The target is an MGMT family protein from Verrucomicrobiae.

Target sequence: MAAAGSEASERLRAEVLRLVALIPEGRFTTYGSIAFRLKVNPRRVAWFLARLSPEEAGVLPWHRVVAAEGRISRGMDPALRAEQQELLEAEGLEIDGKGFVLDPDRHFHAIRS

Starting nanobody (VHH), numbered sequentially along the chain: QVQLQESGGGLVQPGGSLRLSCAASGTISNILLMGWYRQAPGKERELVASITWRGRTYYAESVEGRFTISRDNVKNTLYLQMNSLKPEDTAMYYCRDIGSGSWGQGTQVTVSS

Structure prediction before any mutation:
Amino acid sequence: MAAAGSEASERLRAEVLRLVALIPEGRFTTYGSIAFRLKVNPRRVAWFLARLSPEEAGVLPWHRVVAAEGRISRGMDPALRAEQQELLEAEGLEIDGKGFVLDPDRHFHAIRS
Amino acid sequence: QVQLQESGGGLVQPGGSLRLSCAASGTISNILLMGWYRQAPGKERELVASITWRGRTYYAESVEGRFTISRDNVKNTLYLQMNSLKPEDTAMYYCRDIGSGSWGQGTQVTVSS
């Protein structure tokens, strides 16, 4: 039933956004870490973050969520990849030419269960 | 949820200019990342240009310096100014809300003497 599925999806969305809001400046987490905590597929987390409103994107640190090993996702649109990199660099992270955050273990924000 | 309607296509001589427009309606508040794609006969649809809500842009190498993407976030309208058009720019041009994956119906651009 569409309404019940919509309610569950809205609750999951709220949980994703809450976890994202907690990521500290100068740190990152991964789609996989959030997905593991919420017992969902990492693509589902990416799906919600791709559909933020402009107001949400202005206040939520979506840029602090990257792919495994601290990599800016190659699946992202090139304009959005560049924007994510600039935002991370403004927070003091270094990103190599292949899109990986350097010293990822030092900058990783773990999602506690 | 987002409905997209392109306009501004047409027949133009080489060296000419066209301005494409894409009006977005529906659940407009979710449009963070917009782009123009094109598809020539027998070829795959390719990204031409994209733009984030904050105005960060990307251009395919084949159009950089000749095309300019822009958006009016008040009117929720996406534009593509196409200058110095070449026969190889002939294609069906599509507007896309990249985050949601929604496509417009397309507008034909034909560059021919």

All structures and outcomes described here are model predictions, not experimental measurements.

Under the I31L+G99N+S100R variant, interaction with the target is predicted to be favoured over that of the starting design. In the binder's CDR3, Gly99 makes a backbone hydrogen bond to target Arg51, whereas Asn99 rests against target Ala50 and hydrogen-bonds to its backbone. Binder residue 100 only grazes Arg51 as either serine or arginine, and residue 31 in CDR1 has no lasting contact in either form. The visible change is at position 99, but the gain cannot be assigned to one substitution. All three carry forward, and this variant becomes the template, the best design so far.

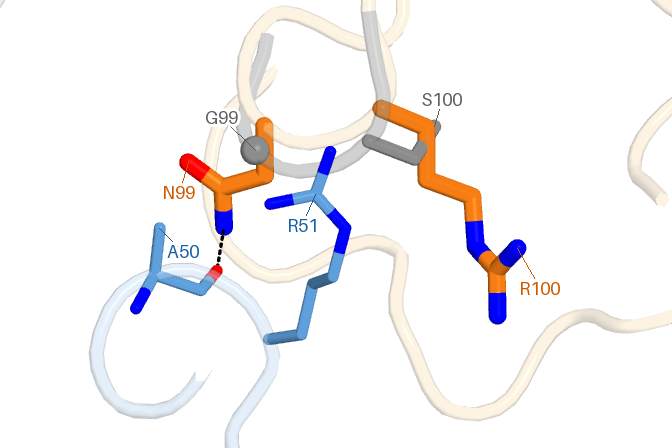
G99N and S100R beside target Ala50 and Arg51, with old side chains in gray, new ones in orange and target residues in blue. Dashes in these pictures mark polar contacts in a single prediction; some don't hold up in repeat predictions, and the text doesn't count them.

The binder with S29K+S50K+N99H is a far weaker predicted hit than the template, and it has no reliable placement on the target. In the template, Ser50 of CDR2 hydrogen-bonds to target Asp77, Asn99 engages target Ala50, and Ser29 brushes target Ser53 and Pro54. Lysine could in principle pair with an aspartate, but it may be too long for a site that suits serine. The other two substitutions could also contribute.

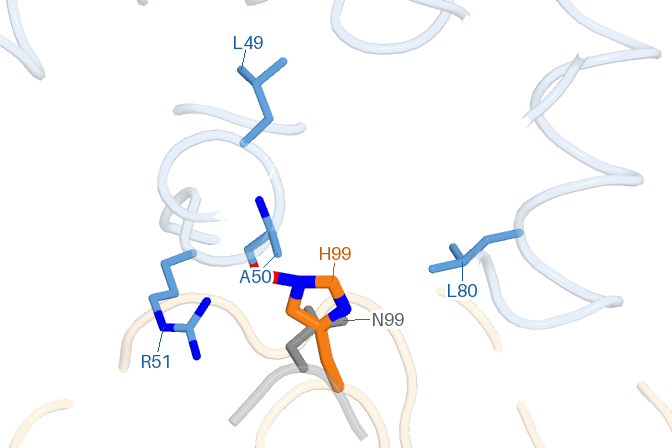
N99H with target Leu49, Ala50, Arg51 and Leu80.

S50Y+W53V+R54Y makes the nanobody bind far worse in the prediction. No dependable complex emerges, so only the old contacts offer clues. Besides the Ser50 bond to target Asp77, the template has Trp53 lying against target Pro54, and Arg54 forming a salt bridge with target Glu83 and a hydrogen bond to the backbone of target Ala57. The variant enlarges a small polar residue, shrinks an aromatic one and removes a charge, any of which might unseat CDR2.

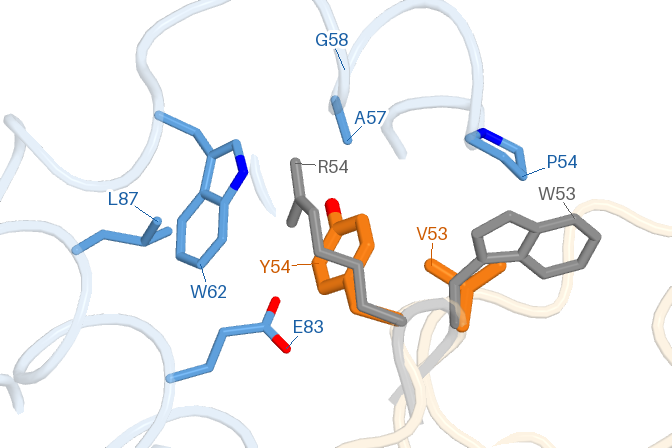
R54Y and W53V laid onto the template's pose, near target Pro54, Ala57, Trp62 and Glu83.

My read on L32G+R56H+Y58L is a large loss in predicted affinity, with the binding geometry left uncertain. The template's Leu32 sits against target Pro54 and Ala57, and its Tyr58 covers target Pro78 and Ala79. Its Arg56 runs along a target helix past Ala79, Ala82 and Glu83 to a salt bridge with Glu86. Each replacement offers less surface or reach, and histidine is mostly neutral, so several contacts probably weaken together.

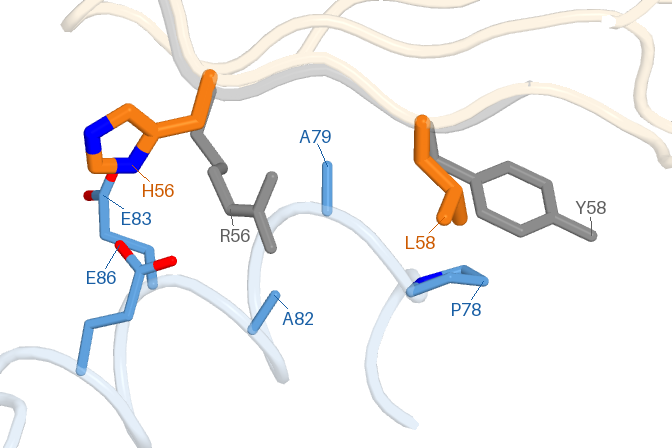
R56H and Y58L overlaid on the template's pose, with target Pro78, Ala79, Ala82, Glu83 and Glu86.

Under Y58F, interaction with the target is expected to be essentially unaffected. Binder Phe58 covers target Pro78 and Ala79 just as tyrosine does, which suggests that the ring supplies the contact and that this nonpolar patch has little use for the hydroxyl. The template keeps Tyr58.

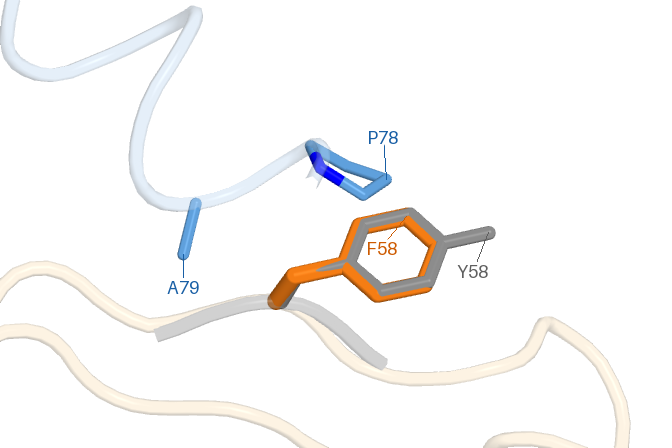
Y58F beside target Pro78 and Ala79.

The binder with R54W is modelled as a far weaker hit than the template. This substitution alone is enough to leave the nanobody without a well-defined pose. Binder Arg54 pairs with target Glu83 and donates a hydrogen bond to the backbone of target Ala57. Tryptophan is neutral and rigid, so the lost salt bridge is a likely cause, perhaps compounded by the bulk of the ring.

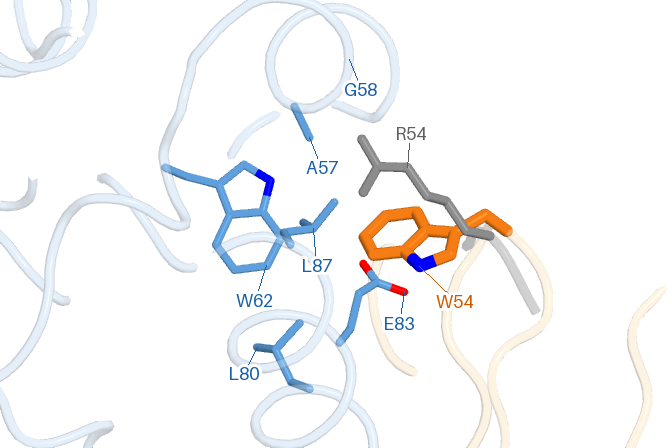
R54W placed on the template's pose, among target Ala57, Trp62, Leu80, Glu83 and Leu87.

L33M+S50T+T52R makes computed binding far worse, and no trustworthy arrangement of the two chains results. In the template, Leu33 touches target Asp77 and Leu80, and Ser50 bonds to the same aspartate. Binder Thr52 nestles against target Ala79, Leu80 and Glu83, hydrogen-bonding to the last. An arginine might seem a good partner for that glutamate, but there may be no room for it so close to the helix. This variant does not separate the three effects.

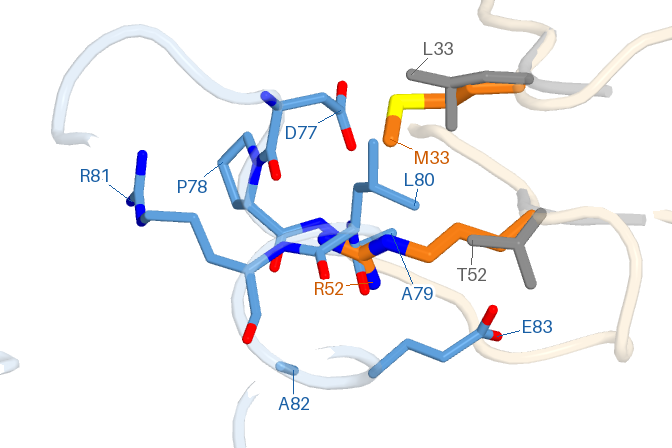
T52R and L33M superimposed on the template's pose, along target residues Asp77 through Glu83.

I read L33M alone as a large loss in predicted affinity. Binder Leu33 fits against target Asp77 and Leu80, whereas the methionine variant cannot be placed with confidence. Both side chains are hydrophobic, so shape is the likelier issue: the longer, unbranched methionine may crowd this spot. It could account for the preceding result by itself, though that does not show S50T or T52R to be harmless.

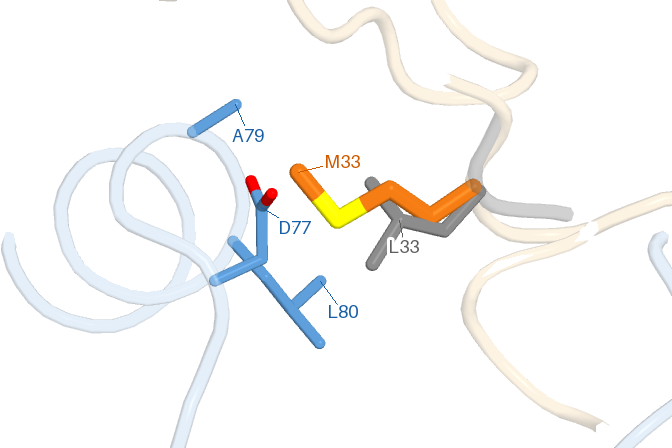
L33M on the template's pose, with target Asp77, Ala79 and Leu80.

Under the Y58N+I98Y+R100L variant, the modelled interaction is strongly disfavoured, and its geometry is unresolved. Binder Asn58 puts a small polar amide where a ring covers target Pro78 and Ala79, plausibly a poor match for that surface. The template's Ile98 and Arg100 only skim target Asp77 and Arg51, respectively, but added bulk at one and lost charge at the other may still matter.

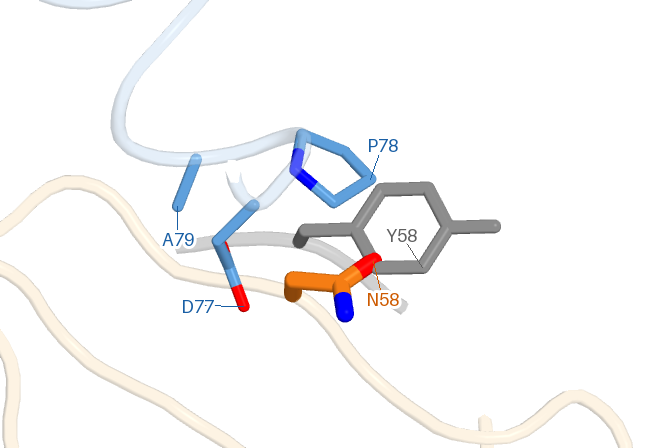
Y58N near target Asp77, Pro78 and Ala79.

The binder with N30Q+I98Y+N99R comes out as a much weaker predicted hit than the template, with no convincing docked position. Of the binder residues replaced, only Asn99 is firmly engaged, at target Ala50, while Asn30 and Ile98 lie at the fringes of target Arg51 and Asp77. Arg99 would bring positive charge near Arg51, and Tyr98 would add a large ring near Asp77. Repulsion and crowding are both possible explanations.

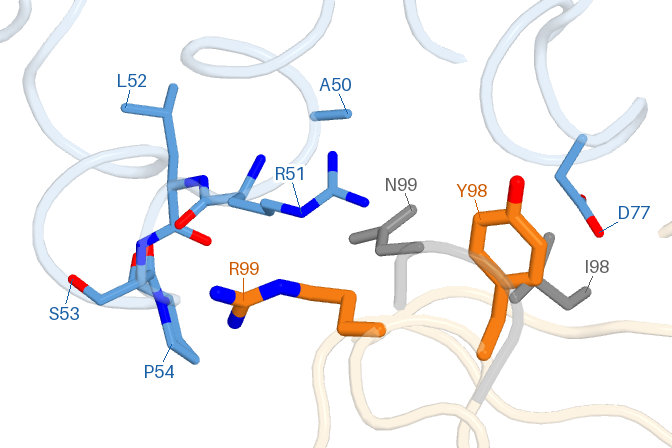
N99R and I98Y with target Ala50 through Pro54 and Asp77.

L33V makes the nanobody bind better in the prediction. Binder Val33 keeps the contacts that leucine makes with target Asp77 and Leu80. Elsewhere, binder Trp53 gains a contact with target Ala57, while binder Thr52 stops packing against target Glu83. Taken with the methionine result, this suggests that a shorter hydrophobic side chain lets the neighbouring loops settle more comfortably. This variant becomes the template.

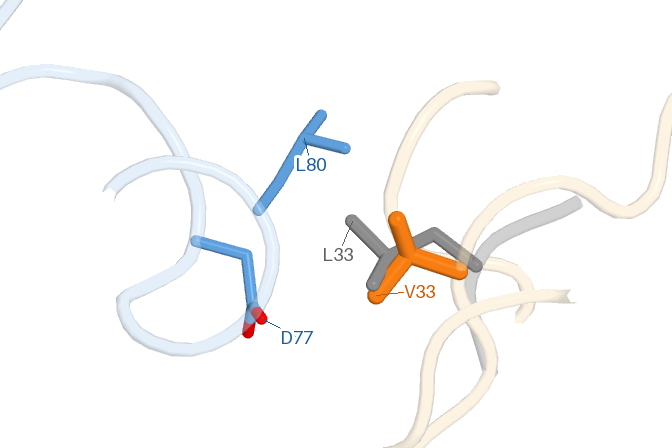
L33V beside target Asp77 and Leu80.

My read on W53F+R54L+R56L is a steep drop in expected affinity, with no stable picture of the complex. The template's Trp53 now spans target Pro54, Ala57 and Trp62, a patch that phenylalanine may cover less fully. Its Arg54 and Arg56 form salt bridges with target Glu83 and Glu86. Leucines can imitate the hydrocarbon stems of these arginines but offer no charge to the acidic face of the helix.

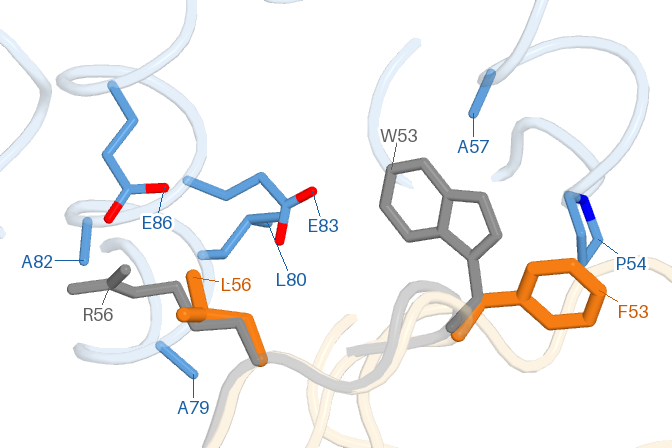
R56L and W53F laid onto the template's pose, with target Pro54, Ala57, Ala82, Glu83 and Glu86.

Under L31I+Y58F+N99G, the predicted interaction is favoured over the template's. Two substitutions restore starting residues of the binder: Ile31 now lightly touches target Pro54, and Gly99 trades the contacts with target Ala50 for its original backbone hydrogen bond to target Arg51. Binder Phe58 stays on target Pro78 and Ala79. Nearby, binder Thr52 regains its packing against target Glu83, and binder Val33 loses touch with target Leu80.

Since Y58F alone is neutral in the earlier template, the reversions may be responsible, although neither is isolated. All three substitutions enter the template, leaving Arg100 as the only survivor from the first variant.

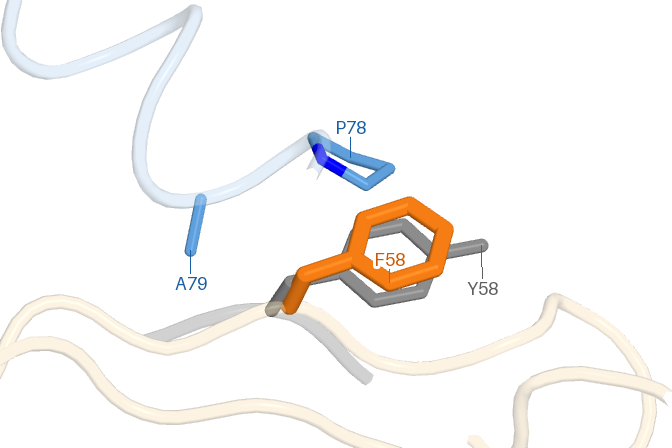
Y58F in the Val33 background, next to target Pro78 and Ala79.

The binder with S50A+W53L+R56K is a far weaker computed hit than the new template and has no reliable pose. Binder Ala50 lacks the hydroxyl that bonds to target Asp77, and Leu53 offers less surface than tryptophan to target Pro54, Ala57 and Trp62. Binder Lys56 keeps a positive charge for target Glu86, though with less reach than arginine. Preserving charge is evidently not enough in this combination.

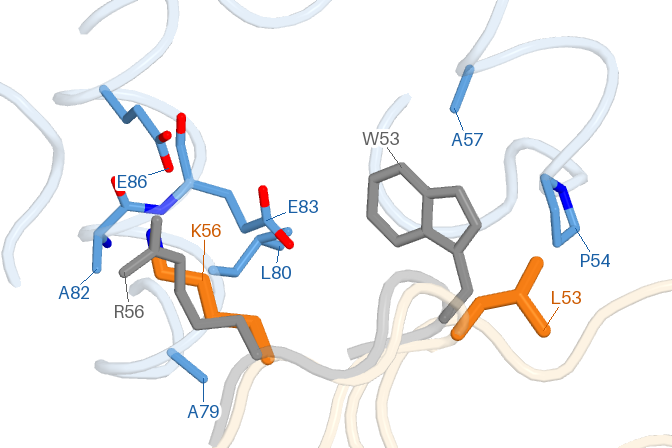
R56K and W53L overlaid on the template's pose, near target Pro54, Ala57, Ala82, Glu83 and Glu86.

S50D+T57I+F58W makes modelled binding far worse, leaving the nanobody's position in doubt. Binder Asp50 would replace a hydrogen bond to target Asp77 with two facing negative charges, which is the most obvious liability. Binder Trp58 remains aromatic but may be too large for target Pro78 and Ala79. The template's Thr57 hardly reaches Ala79, so its contacts say little about the result.

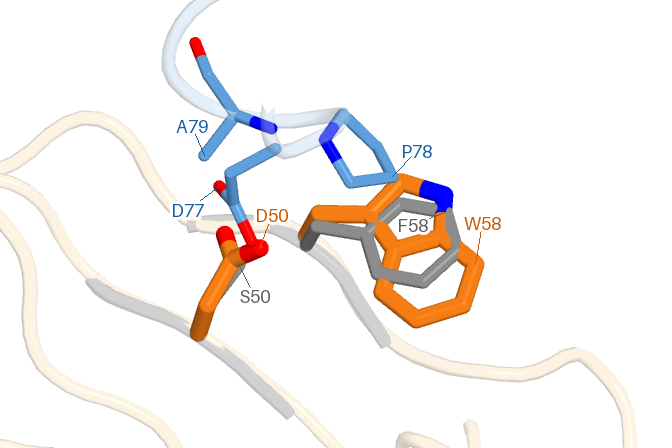
S50D and F58W set on the template's pose, with target Asp77, Pro78 and Ala79.

I read L32A+R54Y+F58L as a large loss in computed affinity, again without a credible bound structure. Binder Ala32 shortens the side chain that meets target Leu52 and Pro54, Tyr54 cannot form the salt bridge to target Glu83, and Leu58 removes the ring from target Pro78 and Ala79. The R54W result makes position 54 a reasonable suspect, but reduced nonpolar contact may add to the cost.

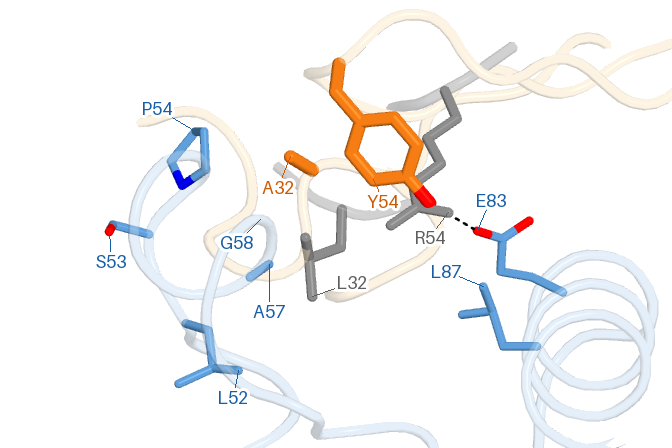
L32A and R54Y with target Leu52, Pro54, Ala57, Glu83 and Leu87.

Under the R54S variant, interaction with the target is predicted to be strongly disfavoured, and no clear binding mode remains. Serine is too short to lie along target Glu83 as binder Arg54 does, and it has no charge to pair with it. Because a small residue and a bulky one each fail as single substitutions, crowding alone is an unlikely explanation. Arginine's charge and reach appear to be what this site needs.

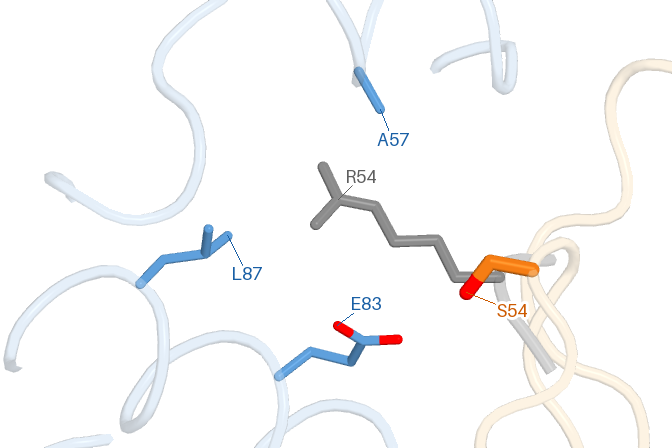
R54S superimposed on the template's pose, beside target Ala57, Glu83 and Leu87.

The binder with L32M+S50Y+T57N is expected to be a far weaker hit than the template, and its placement is uncertain. Binder Met32 alters the shape presented to target Leu52 and Pro54, while Asn57 replaces a residue with only marginal contact. Binder Tyr50 retains a hydroxyl but carries it much farther out than serine, probably too far for the bond to target Asp77. Every variant that replaces Ser50 fares badly, though always in company with other substitutions.

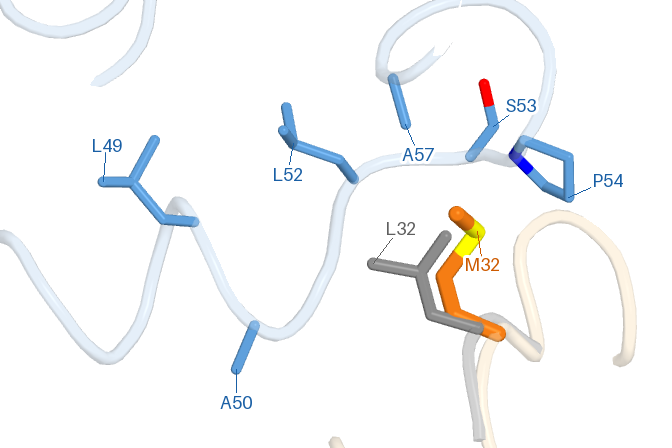
L32M on the template's pose, among target Leu49, Leu52, Pro54 and Ala57.

V33N+G99A+R100G makes the nanobody bind worse in the prediction, despite some new contacts. Binder Asn33 hydrogen-bonds to target Asp77 where valine simply rests against it, and Ala99 adds contact with target Ala50 while keeping the backbone bond to target Arg51. However, Arg100 in the current template both lies against Arg51 and makes a backbone hydrogen bond to it, whereas Gly100 scarcely reaches it. Binder Trp53 also loses target Ala57 and Trp62. These losses plausibly outweigh the additions, and the template is retained.

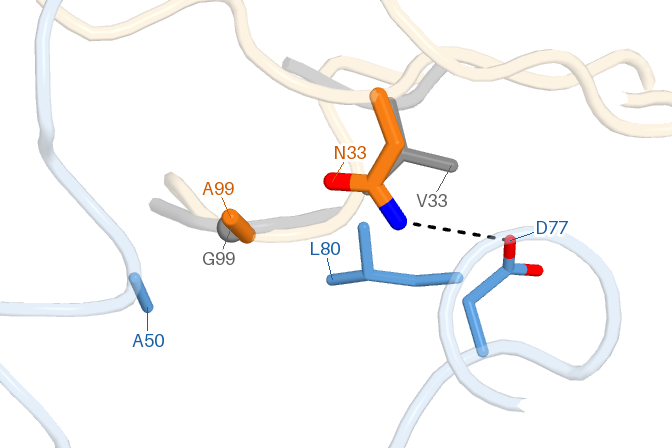
G99A and V33N with target Ala50, Asp77 and Leu80.

The best design overall is this retained template, which differs from the starting nanobody by L33V+Y58F+S100R. It is predicted to bind far better than the start, with moderate confidence in the modelled interface.

Final sequence: QVQLQESGGGLVQPGGSLRLSCAASGTISNILVMGWYRQAPGKERELVASITWRGRTFYAESVEGRFTISRDNVKNTLYLQMNSLKPEDTAMYYCRDIGRGSWGQGTQVTVSS

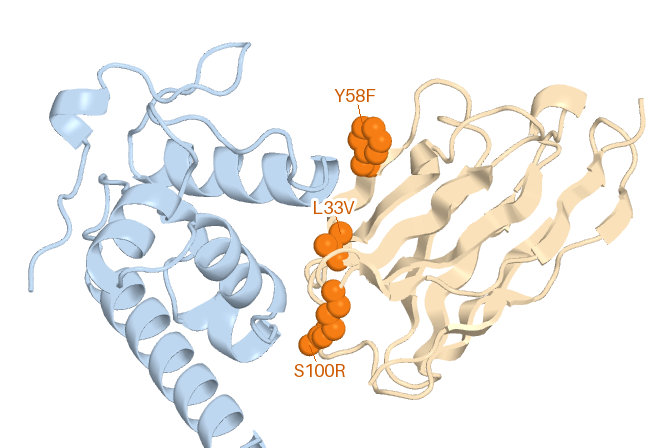
The whole final complex, with the target in pale blue, the binder in pale orange and the side chains that differ from the start as orange spheres.

The predictions favour a binder whose CDR2 matches target Asp77 and the helix that follows it. That means a small hydrogen-bonding Ser50 for Asp77, a compact Thr52 against target Ala79, Leu80 and Glu83, and long, positive Arg54 and Arg56 for target Glu83 and Glu86. Of these, only Arg54 is supported by single substitutions. Beside them, binder position 33 does best with a short hydrophobic side chain, with valine ahead of leucine and methionine far behind.

The target's prolines are best met by nonpolar surface. Binder Leu32 and the broad ring of Trp53 cover the region around target Pro54, while framework Leu47 and a phenylalanine or tyrosine at binder position 58 cover target Pro78. In CDR3, the favoured design has Ile98 against target Asp77, with Gly99 and Arg100 making backbone hydrogen bonds to target Arg51, although their individual contributions are untested.

The predictions argue most directly against replacing binder Arg54 or putting methionine at position 33. Less directly, through combined substitutions, they argue against changing binder Ser50, neutralising Arg56, shrinking Leu32 or Trp53, and removing the ring at position 58.